# Varying a nanobody against the flagellar chaperone FliT

Target, bacterial FliT, the flagella biosynthesis chaperone for FliD: MQVTEELNQINELLRRALDCLLTIPAEDEKTDELVSNLQELVSRRQTLLQALIEEVQSPELLEEQLELTATFEQHAKAIRQQRQELLALRSQNKRQVNVYKSIDANR

Starting binder, a nanobody of 122 residues: QWQLVESGGGLVQAGGSLRLSCTASGFTVSSASMGWYRQTAGNEREWVAFIARVGFIVYADSVKGRFTISRDNAKNTVYLQMNSLKPEDTAVYYCAARRVTPGWYPSTTRYWGQGTPVTVSS

The site on FliT was mostly helical. It comprised Glu12, Arg15 and Leu18, along with a stretch from Ile53 to His75 in which glutamates lay among hydrophobic side chains. Both chains are numbered sequentially here, without an antibody numbering scheme.

Every structure and binding effect below was computed, and none was measured. Each step made one substitution in the running best, initially the starting binder, and only predicted improvements were carried forward.

## The aromatic residues of CDR2

Step 1 changed binder Phe50, which rested against target Pro59 and Glu63, to Ser. According to the prediction, this made the binder worse at holding the target. The variant could not be placed reliably, but a small, polar serine probably left bare the surface that the ring had covered.

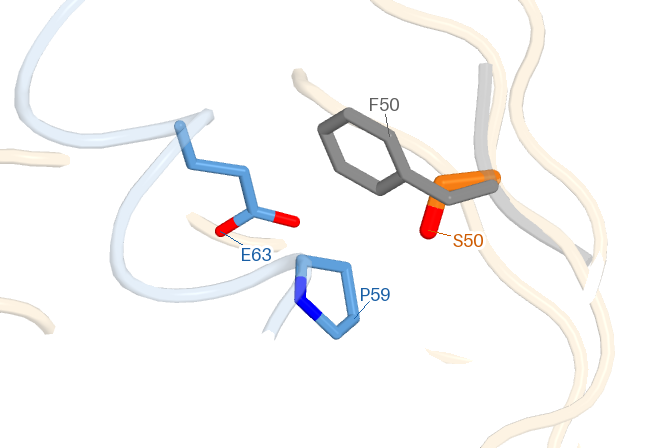
Phe50 to Ser overlaid on the earlier pose, with the old side chain gray, the new one orange, and target Pro59 and Glu63 blue. Dashes in these pictures mark polar contacts in a single prediction; some don't hold up in repeat predictions, and the text doesn't count them.

Step 2 changed binder Phe56, which lay against target Leu62 and Leu66, to Tyr. With this substitution, affinity was expected to hold steady. The tyrosine met target Ile53 instead, while target Glu60 gained packing from binder Arg110 and lost its hydrogen bond to framework Tyr37. These exchanges may have roughly cancelled.

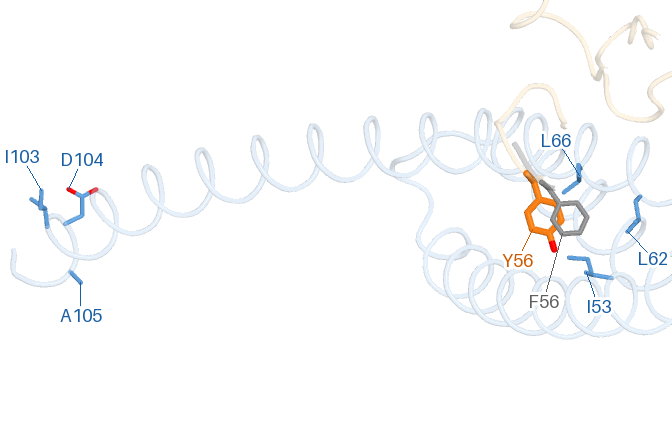
Phe56 to Tyr, with target residues including Ile53, Leu62 and Leu66.

## The CDR3 loop

In step 3, binder Trp104 became Lys. The tryptophan had contacted target Arg15, Leu18, Phe72 and His75, and its backbone had hydrogen-bonded to Arg15. The substitution likely made a looser binder than the running best. No dependable pose emerged, though a slender, charged lysine was presumably a poor replacement for a broad ring on this largely hydrophobic patch.

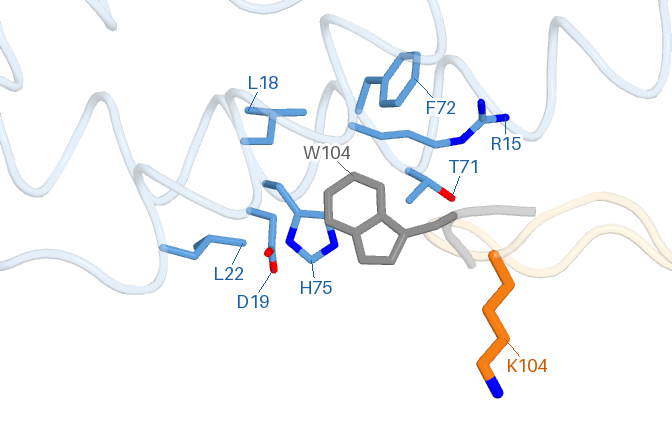
Trp104 to Lys overlaid on the earlier pose, near target Arg15, Leu18, Phe72 and His75.

Step 4 changed binder Gly103, whose backbone hydrogen-bonded to target Thr71, to Asp. The result was a weaker predicted hit than the running best. Its contacts were uncertain, but glycine allows backbone shapes that other residues resist, so aspartate may have strained the loop.

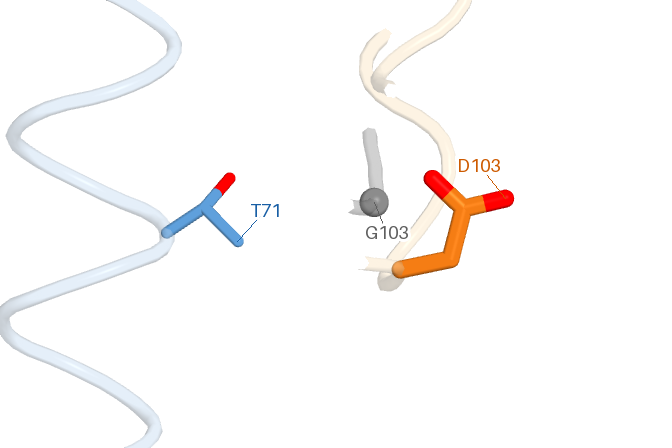
Gly103 to Asp, beside target Thr71.

Step 5 changed binder Arg110, which formed a salt bridge with target Glu60, to His. The prediction left the binder no better or worse at holding the target. Although the new contacts could not be established, the outcome suggested that this salt bridge was dispensable.

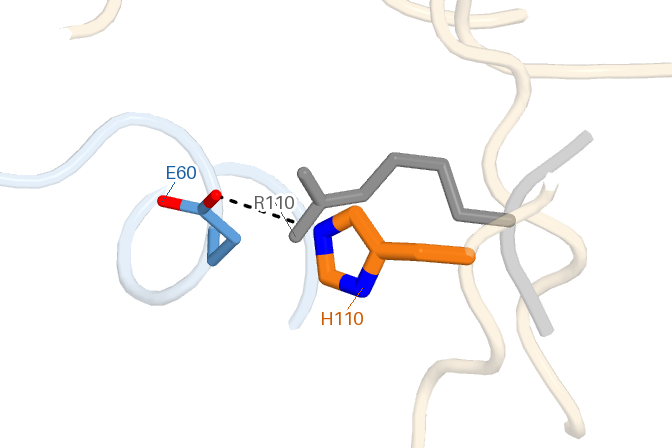
Arg110 to His, beside target Glu60.

Step 6 returned to the backbone contact with target Thr71, changing binder Gly103 to Arg. With arginine there, affinity was expected to fall. The model gave no trustworthy pose. Since both charges had fared poorly, a need for glycine's small size or flexibility seemed the likelier explanation.

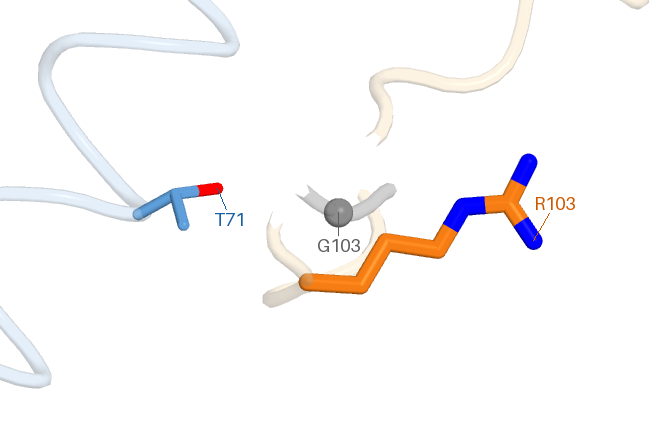
Gly103 to Arg, beside target Thr71.

## In and around the hydrophobic patches

Step 7 changed binder Ile57, a CDR2 residue with no consistent target contact, to Val. The variant was likely neither tighter nor looser than the running best. Its placement was unresolved, but trimming one carbon from a side chain outside the interface plausibly mattered little.

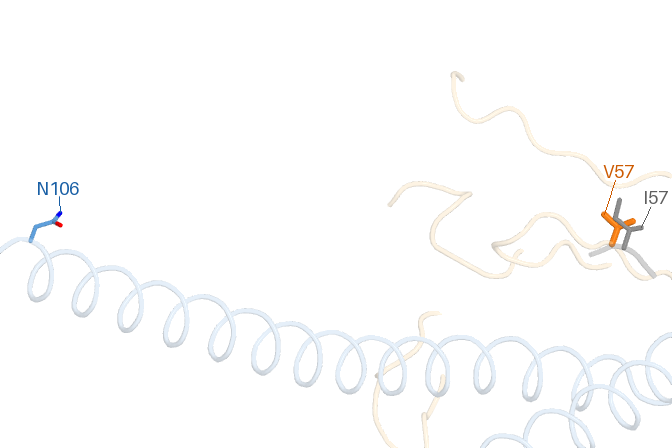
Ile57 to Val, shown with target Asn106.

Step 8 changed binder Gly55, also in CDR2 and without a lasting contact, to Tyr. This gave a predicted hit comparable to the running best. The ring found no stable partner, which probably explained the indifference. Elsewhere, binder Arg110 packed against target Glu60, and binder Tyr37 lost its hydrogen bond to that glutamate.

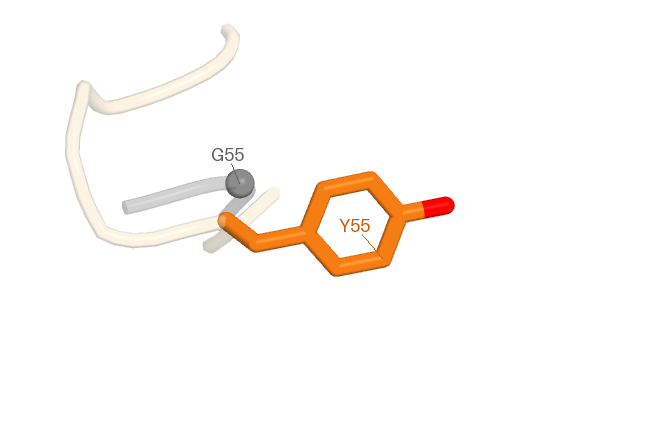
Gly55 to Tyr, with no target residue near enough to draw.

Step 9 changed binder Trp104, on the patch formed by target Arg15, Leu18, Phe72 and His75, to Leu. According to the prediction, the binder became worse at holding the target. There was no reliable pose to inspect. Together with the lysine result, this suggested that the patch needed a large, flat ring and that hydrophobicity alone was insufficient.

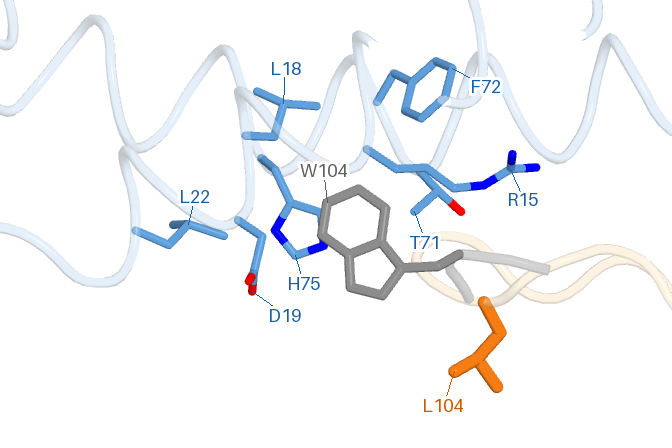
Trp104 to Leu overlaid on the earlier pose, near target Arg15, Leu18, Phe72 and His75.

Step 10 changed binder Phe56, the CDR2 ring against target Leu62 and Leu66, to Val. Affinity was expected to rise greatly, and this variant became the running best.

Valine touched target Ile53 and Leu66. Binder Phe50 gained contact with target Leu62, binder Ala52 reached target Leu66, and binder Arg98 added a salt bridge to target Glu64. The binder also gave up hydrogen bonds from Tyr37 and the Trp104 backbone, along with the contact of Pro106 with target Leu68. Because tyrosine had made little difference here, shedding the bulky ring probably let CDR2 settle more snugly.

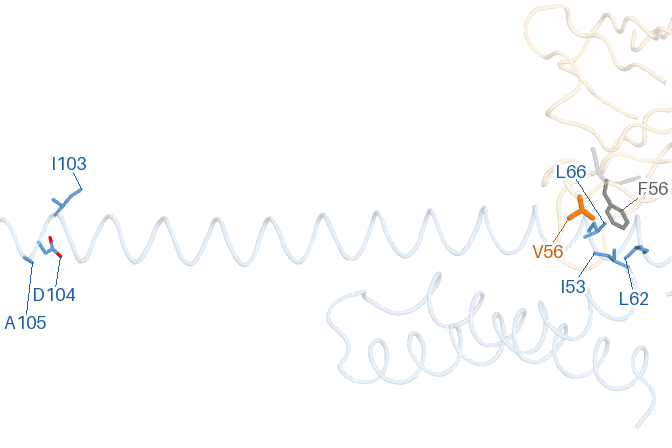
Phe56 to Val, with target residues including Ile53, Leu62 and Leu66.

## The glutamate-rich helix

Step 11 changed binder Ser33 in CDR1 to Arg. In the running best, the serine touched target Glu63 and hydrogen-bonded to it. The substitution likely made a far looser binder. No pose could be assigned with confidence, but arginine may have been too large for the space, however suitable its charge.

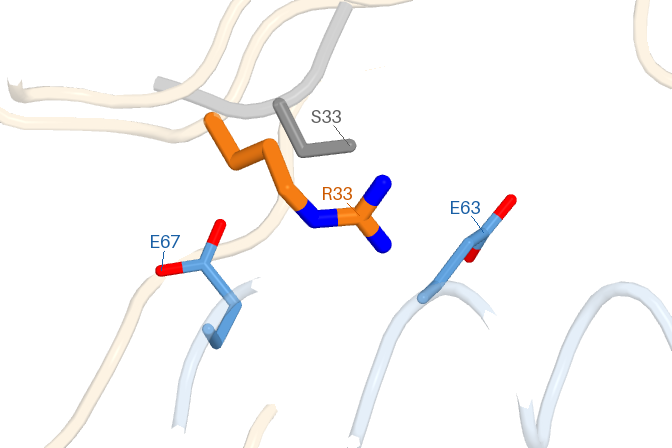
Ser33 to Arg, near target Glu63 and Glu67.

Step 12 changed binder Arg98 in CDR3 to Leu. The arginine had lain against target Glu63 and formed salt bridges with Glu63 and Glu64. The variant was a stronger predicted hit and became the running best.

Leucine packed against target Glu60 and Glu63. Binder Phe50 and Val100 gained contacts with target Pro59 and Glu63, respectively, and binder Trp104 recovered its backbone hydrogen bond, while CDR2 lost some packing on target Leu66 and Ala70. Glutamates have nonpolar stems, and covering these may have been worth more than salt bridges, which carry a cost in stripping water from both charges.

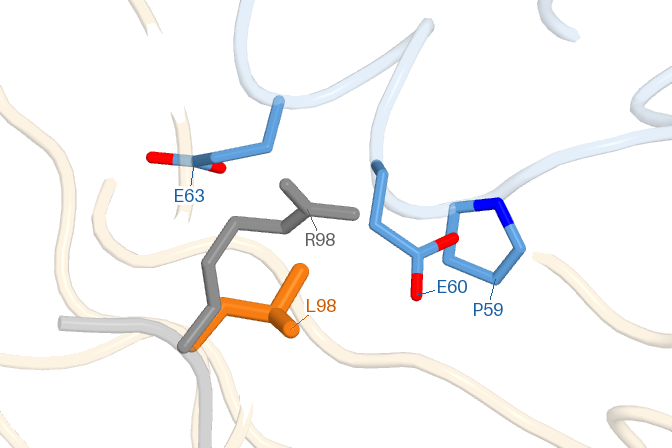
Arg98 to Leu, with the old binder overlaid on the new pose near target Pro59, Glu60 and Glu63.

Step 13 changed binder Val100, a CDR3 residue touching target Glu63 and Glu67, to Lys. The binder was predicted to be worse at holding the target. Lysine kept both contacts and added a salt bridge to Glu63, and binder Tyr105 gained a hydrogen bond to target Arg15. However, the binder's Leu98 and Pro106 lost some packing and Trp104 lost its backbone hydrogen bond, so disturbance along the loop probably outweighed the gains.

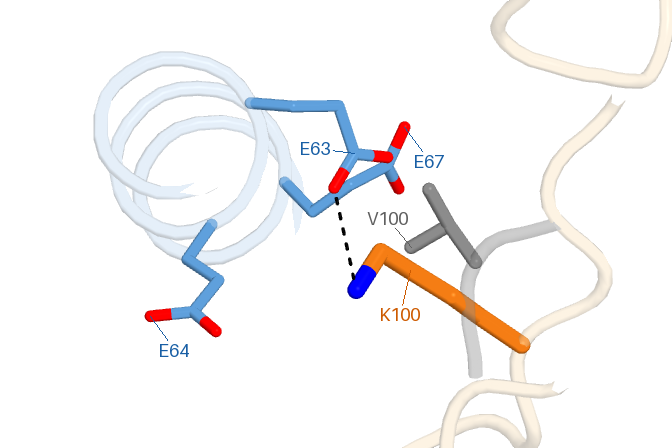
Val100 to Lys, near target Glu63, Glu64 and Glu67.

Step 14 changed binder Arg110, still salt-bridged to target Glu60, to Gln. Affinity was expected to stay level. Glutamine lay against Glu60 and hydrogen-bonded to it, while binder Thr108 lost a hydrogen bond to target Glu64. As with histidine, a full positive charge appeared unnecessary.

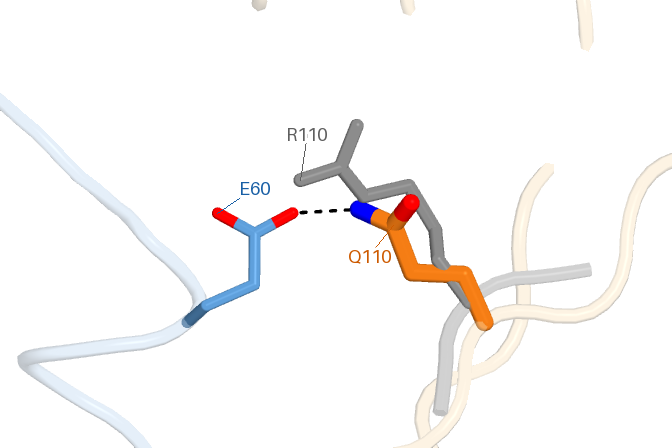
Arg110 to Gln, beside target Glu60.

In step 15, binder Thr108 in CDR3 became Ser. The threonine had touched target Glu63 and Glu64, hydrogen-bonding to the latter through both backbone and side chain. The variant was likely neither tighter nor looser than the running best. Serine lost the packing but kept the hydrogen bonds, suggesting that the methyl group contributed little.

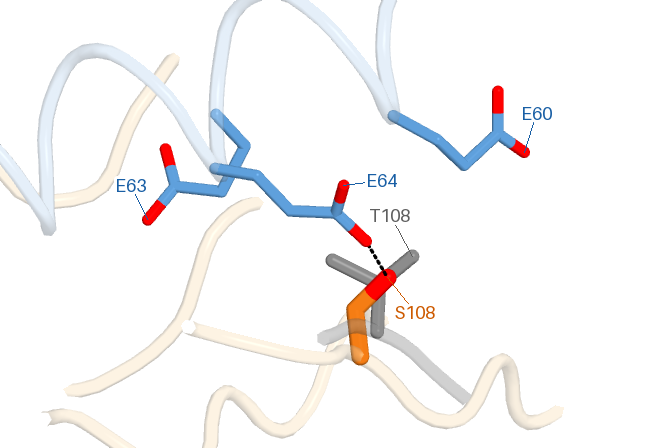
Thr108 to Ser, near target Glu60, Glu63 and Glu64.

Step 16 changed binder Pro106, which sat in CDR3 against target Glu64, Glu67 and Leu68, to Asn. This produced a weaker predicted hit than the running best. Asparagine hydrogen-bonded to target Thr71 instead, and the pose shifted. The binder gained contacts through Ser33, Phe50 and Ala52 but lost others through Val58, Leu98 and Val100. Proline's rigid ring had probably both braced the loop and supplied a nonpolar surface.

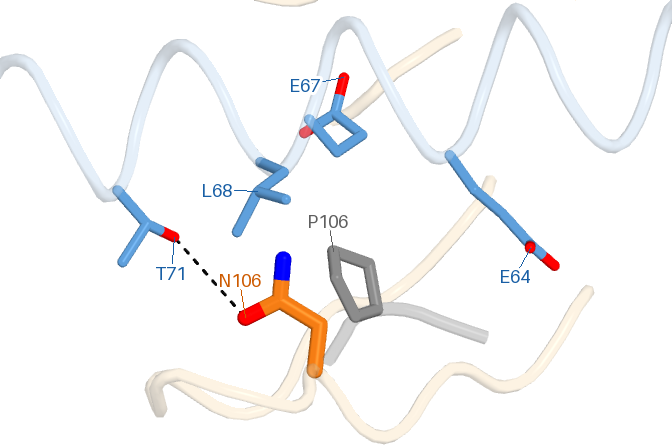
Pro106 to Asn, near target Glu64, Glu67, Leu68 and Thr71.

Step 17 changed binder Ala52 in CDR2, which only grazed target Glu63 and Leu66, to Phe. According to the prediction, this made the binder better at holding the target, and the variant became the running best. The ring spread across target Pro59, Leu62, Glu63 and Leu66. It apparently filled space that alanine had left open, more than offsetting some packing lost by the binder's Ser33, Val56 and Val58.

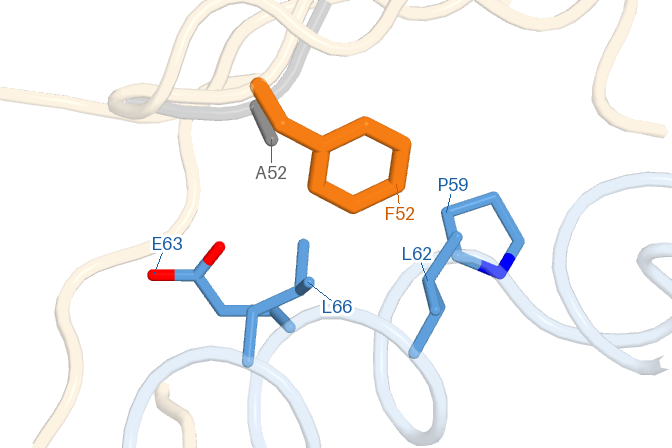
Ala52 to Phe, near target Pro59, Leu62, Glu63 and Leu66.

## The hydroxyl groups of CDR3

Step 18 changed binder Tyr105, which hydrogen-bonded to target Glu12 and leaned on Arg15, to His. With this substitution, affinity was expected to fall. Histidine made no persistent contact, and neighboring Trp104 lost its backbone hydrogen bond to target Arg15. The shorter side chain probably could not span the same distance.

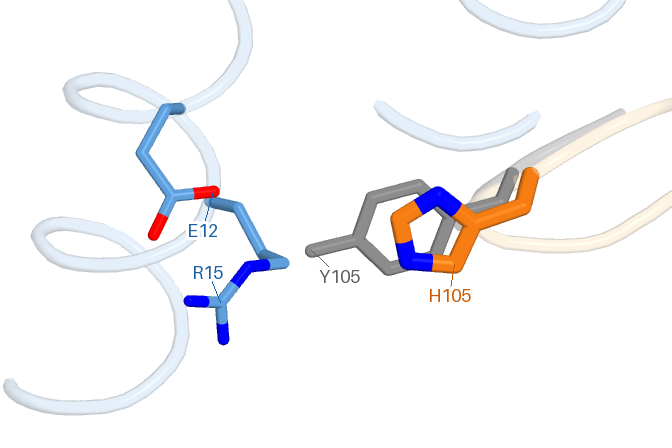
Tyr105 to His, near target Glu12 and Arg15.

Step 19 changed binder Thr108, which touched target Glu63 and hydrogen-bonded to Glu64, to Asn. This likely left the binder neither tighter nor looser than the running best. Asparagine kept a hydrogen bond to target Glu64, packed against Glu60 and bonded to its backbone, while binder Leu98 lost contact with target Pro59. The position seemed to accept various small polar residues.

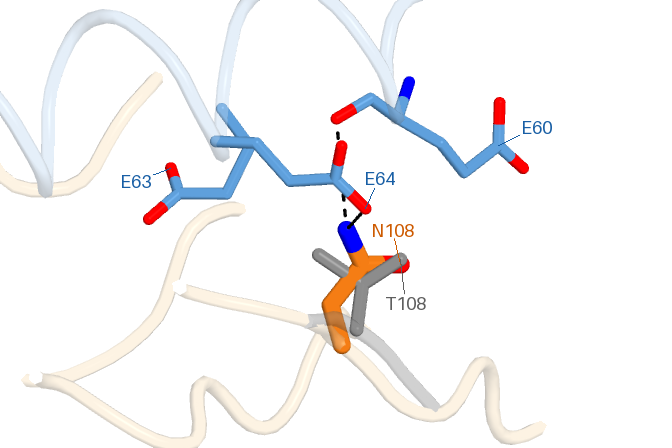
Thr108 to Asn, near target Glu60, Glu63 and Glu64.

## The whole interface

The best design overall combined Phe56 to Val, Arg98 to Leu and Ala52 to Phe. It was predicted to bind far better than the starting binder, and its interface was modelled with confidence.

Final sequence: QWQLVESGGGLVQAGGSLRLSCTASGFTVSSASMGWYRQTAGNEREWVAFIFRVGVIVYADSVKGRFTISRDNAKNTVYLQMNSLKPEDTAVYYCAALRVTPGWYPSTTRYWGQGTPVTVSS

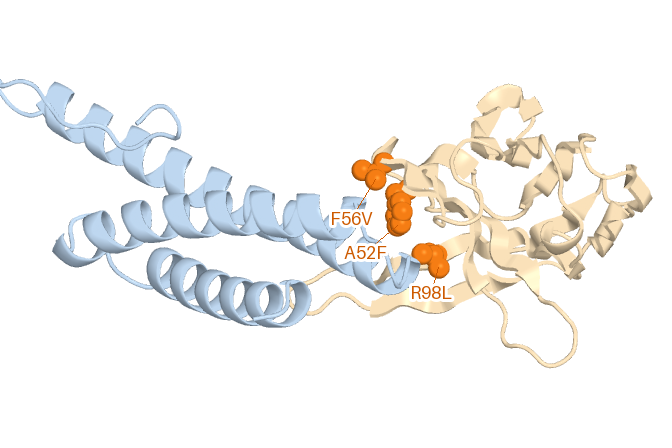
The final complex, with the target pale blue, the binder pale orange and the substituted side chains as orange spheres.

Against FliT, the predictions favored nonpolar side chains of well-matched size. On the binder, that meant a compact valine at 56 beside target Ile53, a phenylalanine at 52 reaching from target Pro59 to Leu66, and leucine at 98 and valine at 100 along the glutamates. They also favored keeping the binder's aromatic Phe50, Trp104 and Tyr105, its small Ser33, and the Gly103 and Pro106 that probably shaped CDR3. Binder positions 108 and 110 accepted the other polar residues tried, and 55 and 57 were indifferent to the changes made.

The predictions argued against shrinking those aromatic anchors, replacing that glycine or proline, or placing long, positive side chains at binder positions 33, 98 or 100 simply because the target surface was acidic.